# Changing a minibinder against elongation factor Tu

The target is elongation factor Tu from Eubacteriales, a protein that delivers aminoacyl-tRNA to the ribosome. The sequence used here may represent a single domain.

Target sequence: MSRKFEAKICWLSETQGGRKDIPLGDKYAPIIKLTKTQHKSNDFWSVFVFNKKKISRNETLSNIEYLSDNAPDNLSVGVEFVLYEGSKMVANGIVLREIMC

Starting minibinder, 88 residues: SRALREARRLRDRLRRAIRRRLPGGRPRLMVVPQDPETVSLVLILTSAETGRASDPNFFFDPEGRPQLTYSKSAIPEHVRLVREVLAQ

In silico complex, binder last:
């Protein structure tokens, strides 16, 4: 059973080293890493990201969830993170709330 | 696209290698288009012995070249298999 979270995601422009466009598909599978934790378990993990709507030129309201059952239980309100495609940083974000199904 | 073709090819090679070399392992392979020219291939591989999973992620650029990322907690046997398949 995978926990789902709503987040605000700010997408880096191509000139900032990010993507050409915000990914608008049904599913997007980047790598996440948390940015403001000293915990050793902070590491690269796969997530699904679903961009629900643009809230500004470079920001989306999005759902995120870890893909692996082994992923740490470390997402909560206010947690900050970065998204990668391979080694390329493409976005940063902050968890807004947990989505209860 | 070239990324999609290469991701599907690697998916099939991984599935075959896992079946042959990691009997009892439970692979879940997902080919996920990122945009028209790029694709991610996600492998979630669960060990039959421990129940732990590894989730290597392959990002394919428009040229079809993969970049592999995985957690430090990934099972060493799984990482070795993936790297060897990539090297083929």

The target's site combines strand residues (Ile31, Trp45, Ser46, Phe48 and Glu85) with loops that include Arg19, Lys27 to Pro30, Asn42 to Phe44, Leu67, Ser68, Asn70, Gly86 and Ser87.

All structures and binding outcomes here are computed, and none has been checked by experiment. Each mutant is made from and compared with the baseline, the best design up to that point. Every change is in the binder.

## 1. What does Arg9Ala do in the first helix?

Result: The change is predicted to be tolerated, and the baseline stays. Neither arginine nor alanine makes a steady contact with the target, so the long, positive side chain appears dispensable here.

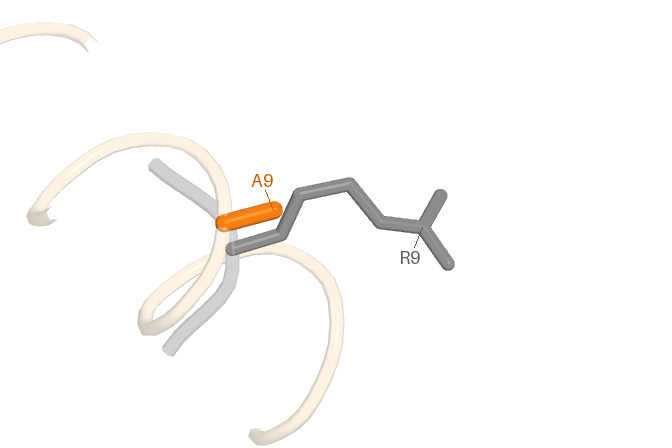
Arg9Ala, with no target residue near enough to draw; close-ups show old side chains in gray, new ones in orange and target residues in blue. The close-ups each come from a single predicted structure, whose polar contacts are dashed; the text goes by what most predictions agree on, which may be fewer bonds.

## 2. How does Asp35Glu/Ala53Leu fare in the first and third strands?

Result: The modelled interface holds about level, and the pair is not adopted. Binder Asp35 forms a salt bridge with target Arg19, whereas the longer glutamate makes a backbone hydrogen bond to it. At binder position 53, leucine packs against target Ser68 and Asn70, replacing alanine's backbone hydrogen bond to Asn70. The gains and losses may roughly cancel.

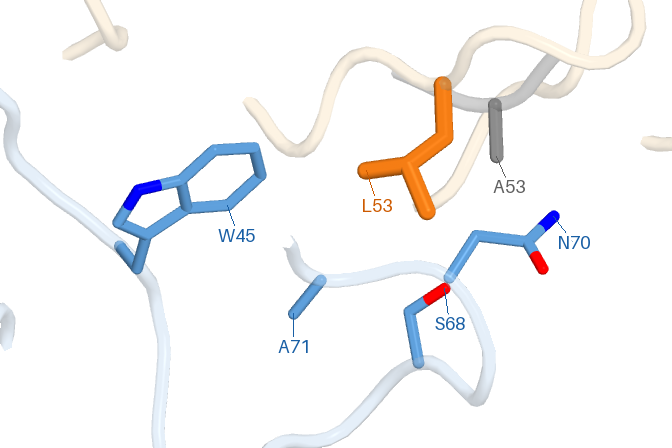
Ala53Leu with target Trp45, Ser68, Asn70 and Ala71.

## 3. What follows from Val32Ile/Asp35Asn/Phe59His in the same strands?

Result: This mutant is predicted to be damaging and is set aside. Binder Val32 rests against target Lys27 and Ala29, but isoleucine keeps only Lys27. Neutral Asn35 cannot form the salt bridge and scarcely reaches target Arg19. Binder His59 retains phenylalanine's contact with target Glu85 and adds Gly86. The lost packing and charge pairing are plausible causes, though no change is tested alone.

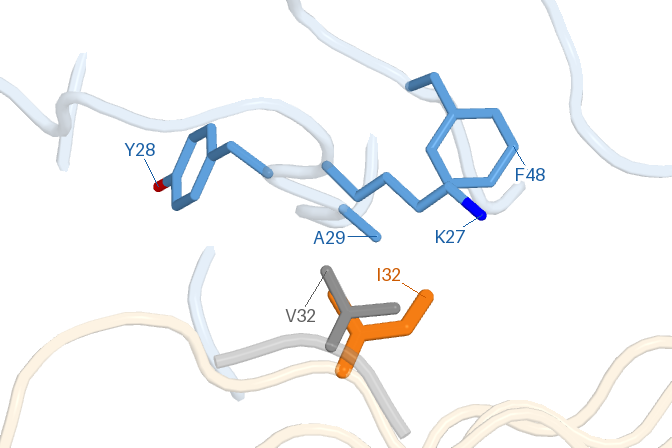
Val32Ile with target Lys27, Tyr28, Ala29 and Phe48.

## 4. What happens with Met30Leu/Gln34Leu in the first strand?

Result: The modelled interface deteriorates, so the baseline stands. Binder Leu30 packs against target Phe48 just as methionine does. Binder Leu34 keeps glutamine's contact with target Tyr28 and adds Glu85, but its hydrocarbon side chain cannot make the hydrogen bond to the backbone of target Ala29. That missing bond is the likelier explanation.

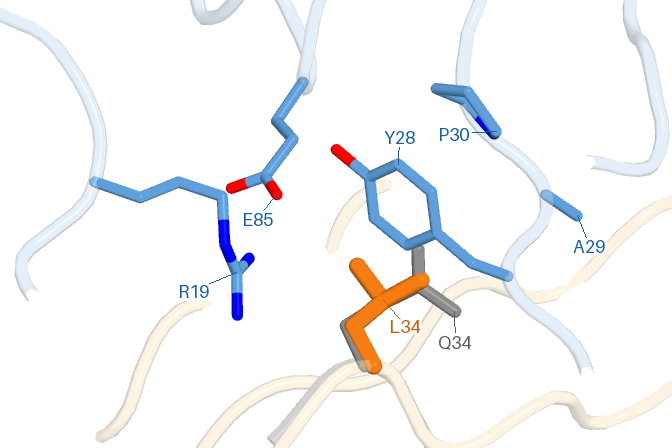
Gln34Leu with target Arg19, Tyr28, Ala29, Pro30 and Glu85.

## 5. How does Pro33Phe/Val42Ala/Asn57Gln affect the first three strands?

Result: The combination is predicted to be damaging and is dropped. Binder residue 33 only grazes target Lys27 in either form. Shortening binder Val42 to alanine removes most of its hydrophobic contact with target Leu67. Binder Gln57 still packs against target Ile31 and hydrogen-bonds to Ser46, but lacks asparagine's bond to the Ala29 backbone. Other contacts shift too, leaving the cause unresolved.

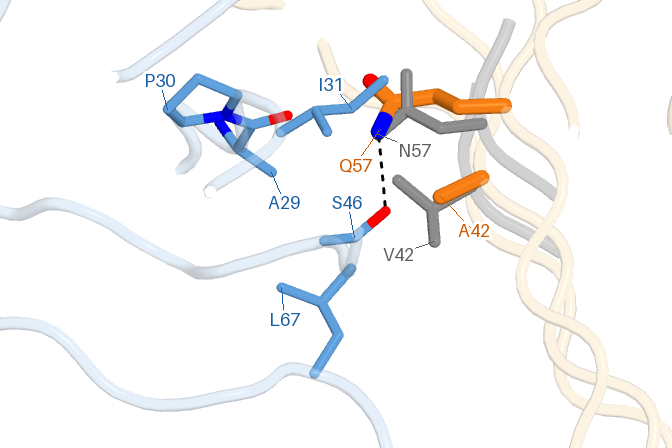
Asn57Gln and Val42Ala with target Ala29, Ile31, Ser46 and Leu67.

## 6. What does Gln34Arg do in the first strand?

Result: The modelled interface deteriorates sharply, and glutamine stays. Arginine keeps the packing against target Tyr28 and gains a salt bridge with target Glu85. However, it loses the hydrogen bond to the target's Ala29 backbone and brings a positive charge close to target Arg19. The lost bond and the repulsion probably outweigh the new charge pair.

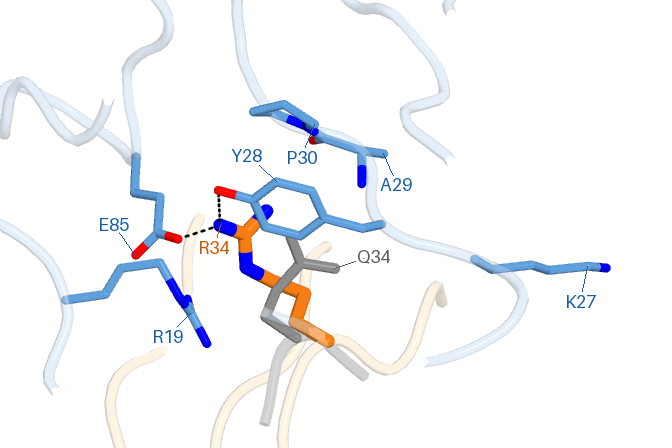
Gln34Arg with target Arg19, Tyr28, Ala29 and Glu85.

## 7. How does Tyr70Met fare in the loop after the fourth strand?

Result: This change is predicted to be advantageous and enters the baseline. Both side chains merely brush target Phe44, so direct contact does not explain it. Elsewhere, binder Met30 gains packing against target Leu67, and binder Ile44 against target Ser68, which binder Asp55 leaves. The backbone hydrogen bond to target Asn70 passes from binder Ala53 to Gly51. Flexible methionine may let the binder settle differently.

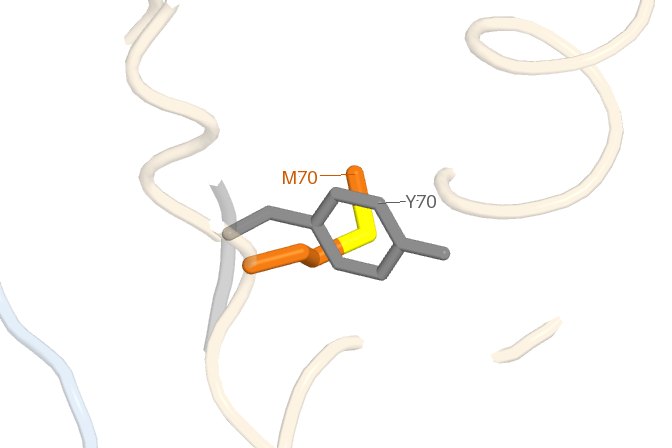
Tyr70Met, with no target residue close enough to show.

## 8. What comes of Ser40Thr/Pro66Val in the second and fourth strands?

Result: The pair is predicted to be severely damaging and is discarded. No reliable bound arrangement emerges, so new contacts cannot be read. In the baseline, binder Ser40 only grazes target Ala29, and binder Pro66 has no steady target contact. Threonine's extra methyl group or the loss of proline's rigidity might disturb the binder's shape.

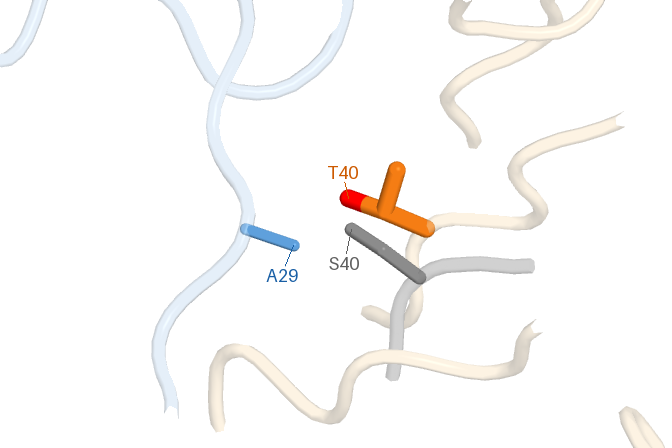
Ser40Thr near target Ala29, with the mutant laid onto the baseline's pose.

## 9. What does Asp35Glu/Lys72Arg/Ser73Lys do across strand and loop?

Result: The modelled interface deteriorates, and none of the three is kept. Binder Glu35 trades the salt bridge with target Arg19 for a backbone hydrogen bond and approaches the like charge of target Asp26. Binder Arg72 preserves the backbone bond to target Asp43 and adds a bond to the Asn42 backbone, while binder Lys73 loses serine's backbone bond to Asp43. Since Glu35 is tolerated in mutant 2, it may not be the main cause.

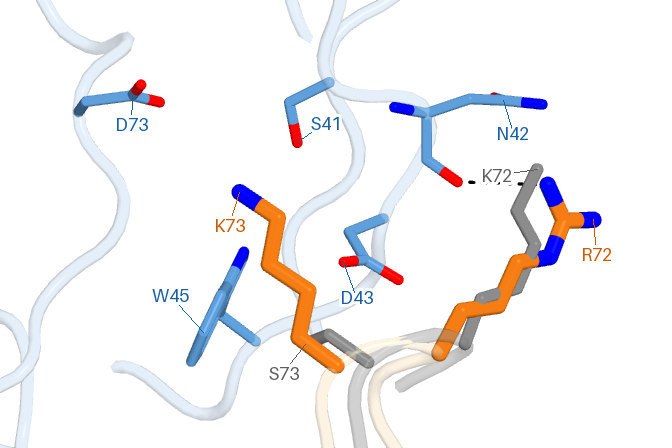
Lys72Arg and Ser73Lys with target Ser41, Asn42, Asp43 and Trp45.

## 10. How does Ile44Tyr/Thr46Ile/Lys72Arg affect the second strand and loop?

Result: Heavy damage is predicted, and the baseline is unchanged. Binder Tyr44 keeps isoleucine's packing against target Ser68 and hydrogen-bonds to Asp69, but gives up Leu67. Binder Ile46 loses threonine's faint contact with target Asn70. Binder Arg72 only skims target Asn42 and Asp43, without lysine's backbone bond. The new polar contacts apparently cannot make up for these losses.

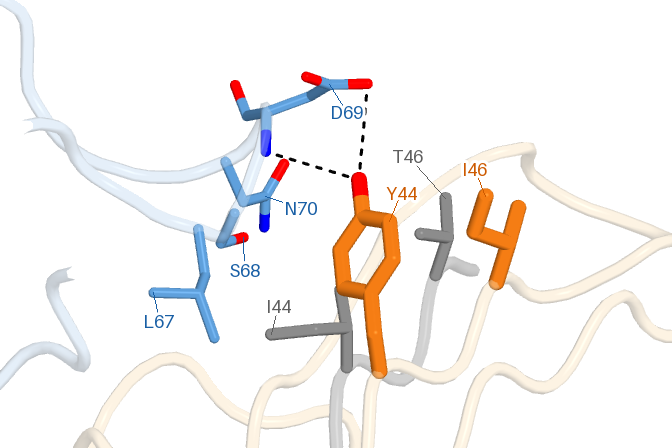
Ile44Tyr and Thr46Ile with target Leu67, Ser68, Asp69 and Asn70.

## 11. What follows from Gln34Val/Thr69Phe in the first and fourth strands?

Result: The modelled interface deteriorates greatly, so neither change goes forward. In this baseline, binder Gln34 hydrogen-bonds to both target Arg19 and the Ala29 backbone, whereas valine retains only the Tyr28 packing. Binder Phe69 keeps threonine's contacts with target Ile31 and Phe44 and reaches Gly86, which binder Gln67 leaves. The ring may crowd its neighbours, but the lost Ala29 bond echoes mutants 4 and 6.

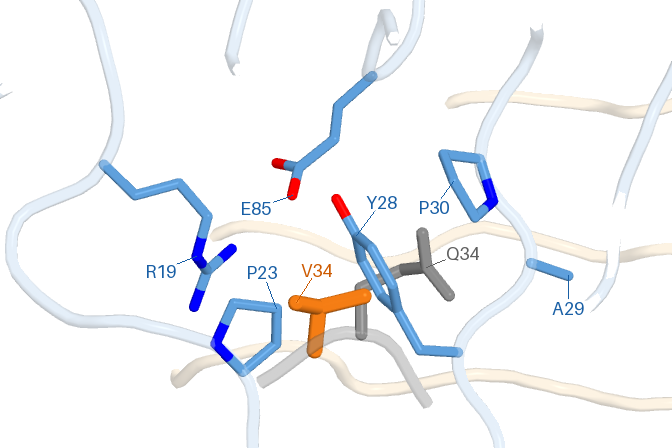
Gln34Val with target Arg19, Tyr28, Ala29 and Glu85.

## 12. What happens with Arg28Tyr/Asp35Asn in the first strand?

Result: These changes are predicted to be damaging and are left behind. Binder residue 28 swaps a marginal contact with target Leu67 for one with Phe48. Binder Asn35 again forfeits the salt bridge with target Arg19. Hydrogen bonds also disappear between binder Gln34 and target Ala29, and between binder Ser71 and target Asp43, suggesting a wider disturbance.

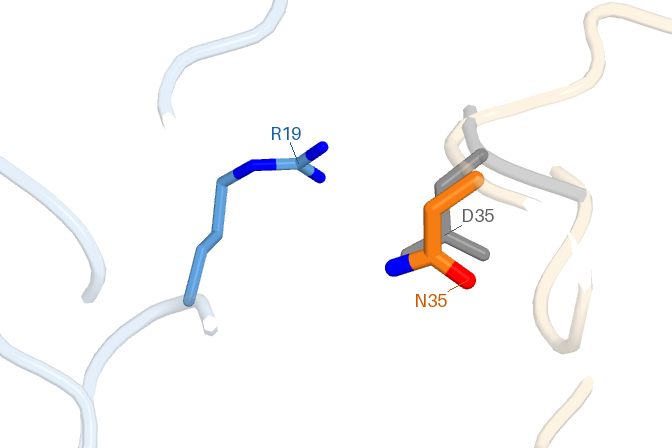
Asp35Asn with target Arg19.

## 13. How does Ile44Phe/Lys72Leu fare in the second strand and loop?

Result: The pair is predicted to be tolerated, without displacing the baseline. Binder Phe44 keeps isoleucine's contacts with target Leu67 and Ser68 and extends to Trp45 and Asn70. Binder Leu72 packs against target Asp43 and keeps the backbone bond to it, which needs no charged side chain. An aromatic ring evidently can fit at binder position 44, although the broader contact brings no net predicted gain.

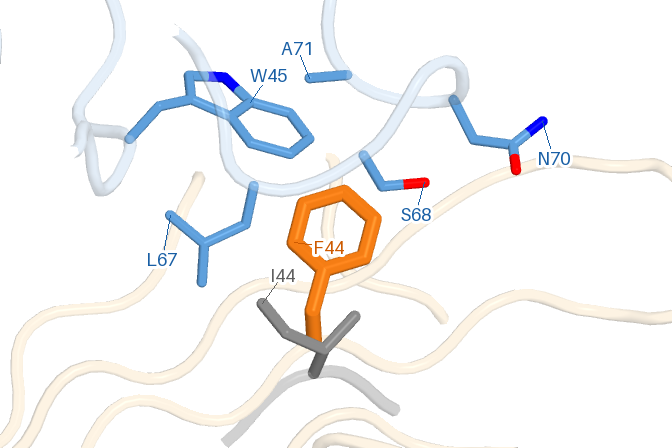
Ile44Phe with target Trp45, Leu67, Ser68 and Asn70.

## 14. What does Val39Ala do in the second strand?

Result: This single change is predicted to be highly damaging, and valine stays. The model finds no dependable placement for the mutant. Binder Val39 has no steady target contact, so the interface contacts offer no explanation. Valine favors strands and packs well, and it may support the binder's own fold.

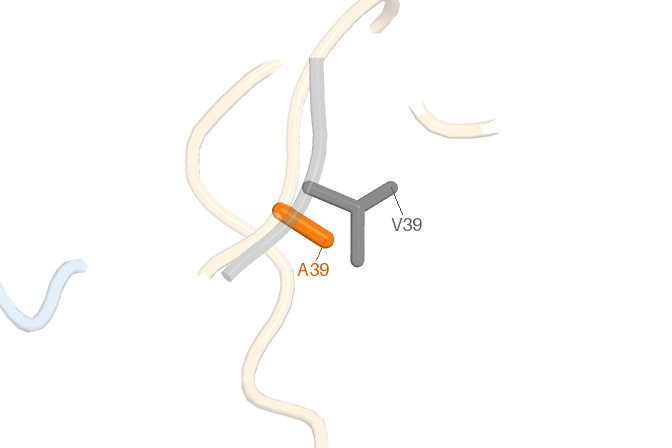
Val39Ala, with no target residue within drawing range.

## 15. What comes of Val42Ile/Ser71Pro/Lys72Arg in the second strand and loop?

Result: The modelled interface improves, and all three changes join the baseline. The larger binder Ile42 keeps target Leu67 and adds Ser46. Binder Pro71 gives up serine's hydrogen bond to target Asp43 but may stiffen the loop. Binder Arg72 retains the backbone bond to Asp43, despite lying near the positive target Lys33. Arg72 also appears in two damaging mutants, and the gain belongs only to the combination.

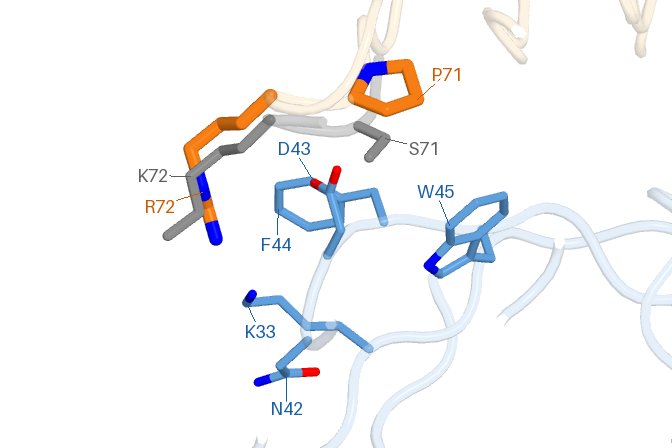
Lys72Arg and Ser71Pro with target Lys33, Asn42, Asp43, Phe44 and Trp45.

## 16. How does Arg13Ala/Ser40Thr/Arg52Leu affect the helix and strands?

Result: Severe damage is predicted, and the mutant is not kept. It yields no credible docked structure. Beforehand, binder Arg13 has no steady target contact, while binder Ser40 and Arg52 just brush target Ala29 and Asn70, respectively. Ser40Thr is shared with mutant 8, which behaves the same way, making it a suspect although it is never tested alone.

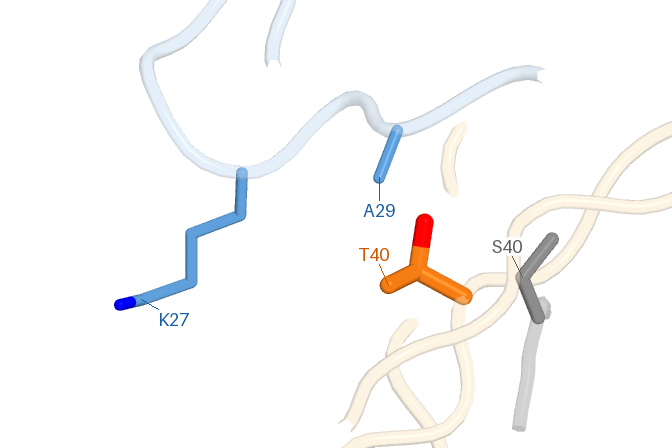
Ser40Thr with target Lys27 and Ala29.

## 17. What does Gly25Asp/Pro56Leu do in a loop and the third strand?

Result: The pair is predicted to be advantageous and becomes part of the baseline. Neither position steadily touches the target, before or after. Next door to Leu56, binder Asp55 leaves target Ser68 to pack against Ser46 and hydrogen-bond to its backbone and side chain. Removing proline may make the strand more regular. The gain comes even though binder Asp35 loses its salt bridge with target Arg19.

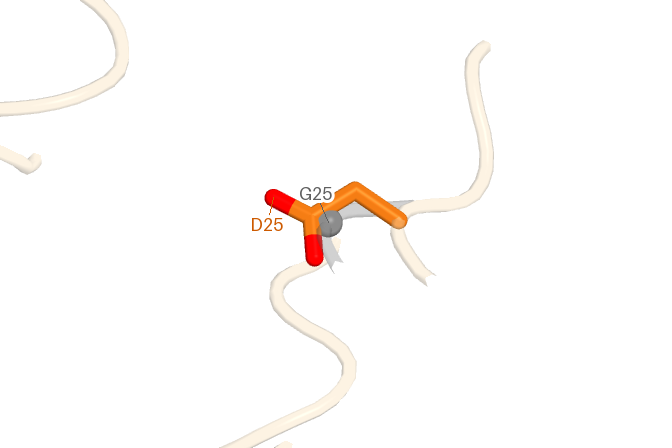
Gly25Asp, with no target residue near enough to appear.

## What does this target want from a binder?

The best design is mutant 17, carrying Gly25Asp/Val42Ile/Pro56Leu/Tyr70Met/Ser71Pro/Lys72Arg. Its interface is modelled with confidence and is predicted to be far better than the starting one.

Final sequence: SRALREARRLRDRLRRAIRRRLPGDRPRLMVVPQDPETVSLILILTSAETGRASDLNFFFDPEGRPQLTMPRSAIPEHVRLVREVLAQ

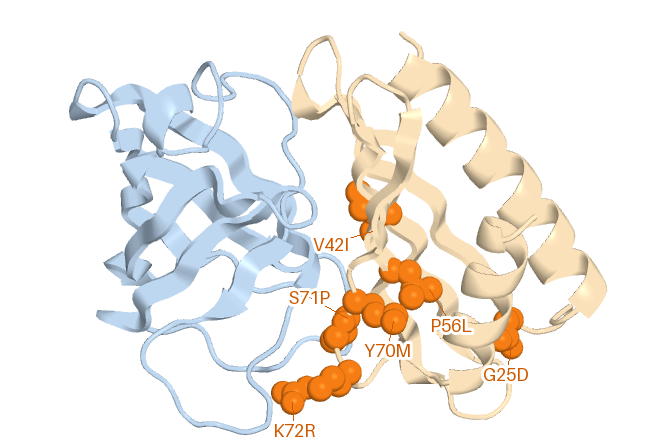
The whole final complex, with the target pale blue, the binder pale orange and side chains that differ from the start as orange spheres.

The predictions favor well-placed polar side chains along the binder's strands. Binder Gln34 packs against target Tyr28 and hydrogen-bonds to the Ala29 backbone, and every mutant replacing it fares worse. Binder Asp55 and Asn57 both bond to target Ser46, while binder Gln67 bonds to the target's Ser87 backbone.

They also favor hydrophobic cover for target Leu67, supplied by binder Met30, Ile42 and Ile44. Binder Val32 lies against target Lys27 and Ala29, binder Phe59 against target Glu85 and Gly86, and binder Thr69 against target Ile31 and Phe44. In the binder's loop, methionine is preferred to tyrosine at 70, and Pro71 and Arg72 meet target Asp43. Arg72 forms a salt bridge there in the final model, though a mutant with leucine at this position is tolerated.

The predictions argue against arginine at binder position 34, near target Arg19, and against shrinking binder Val39. With less certainty, they disfavor threonine at binder position 40 and asparagine at 35, although the final design manages without the Asp35 salt bridge. Positions with little target contact also deserve care, since changes there bring both predicted gains and some of the heaviest losses.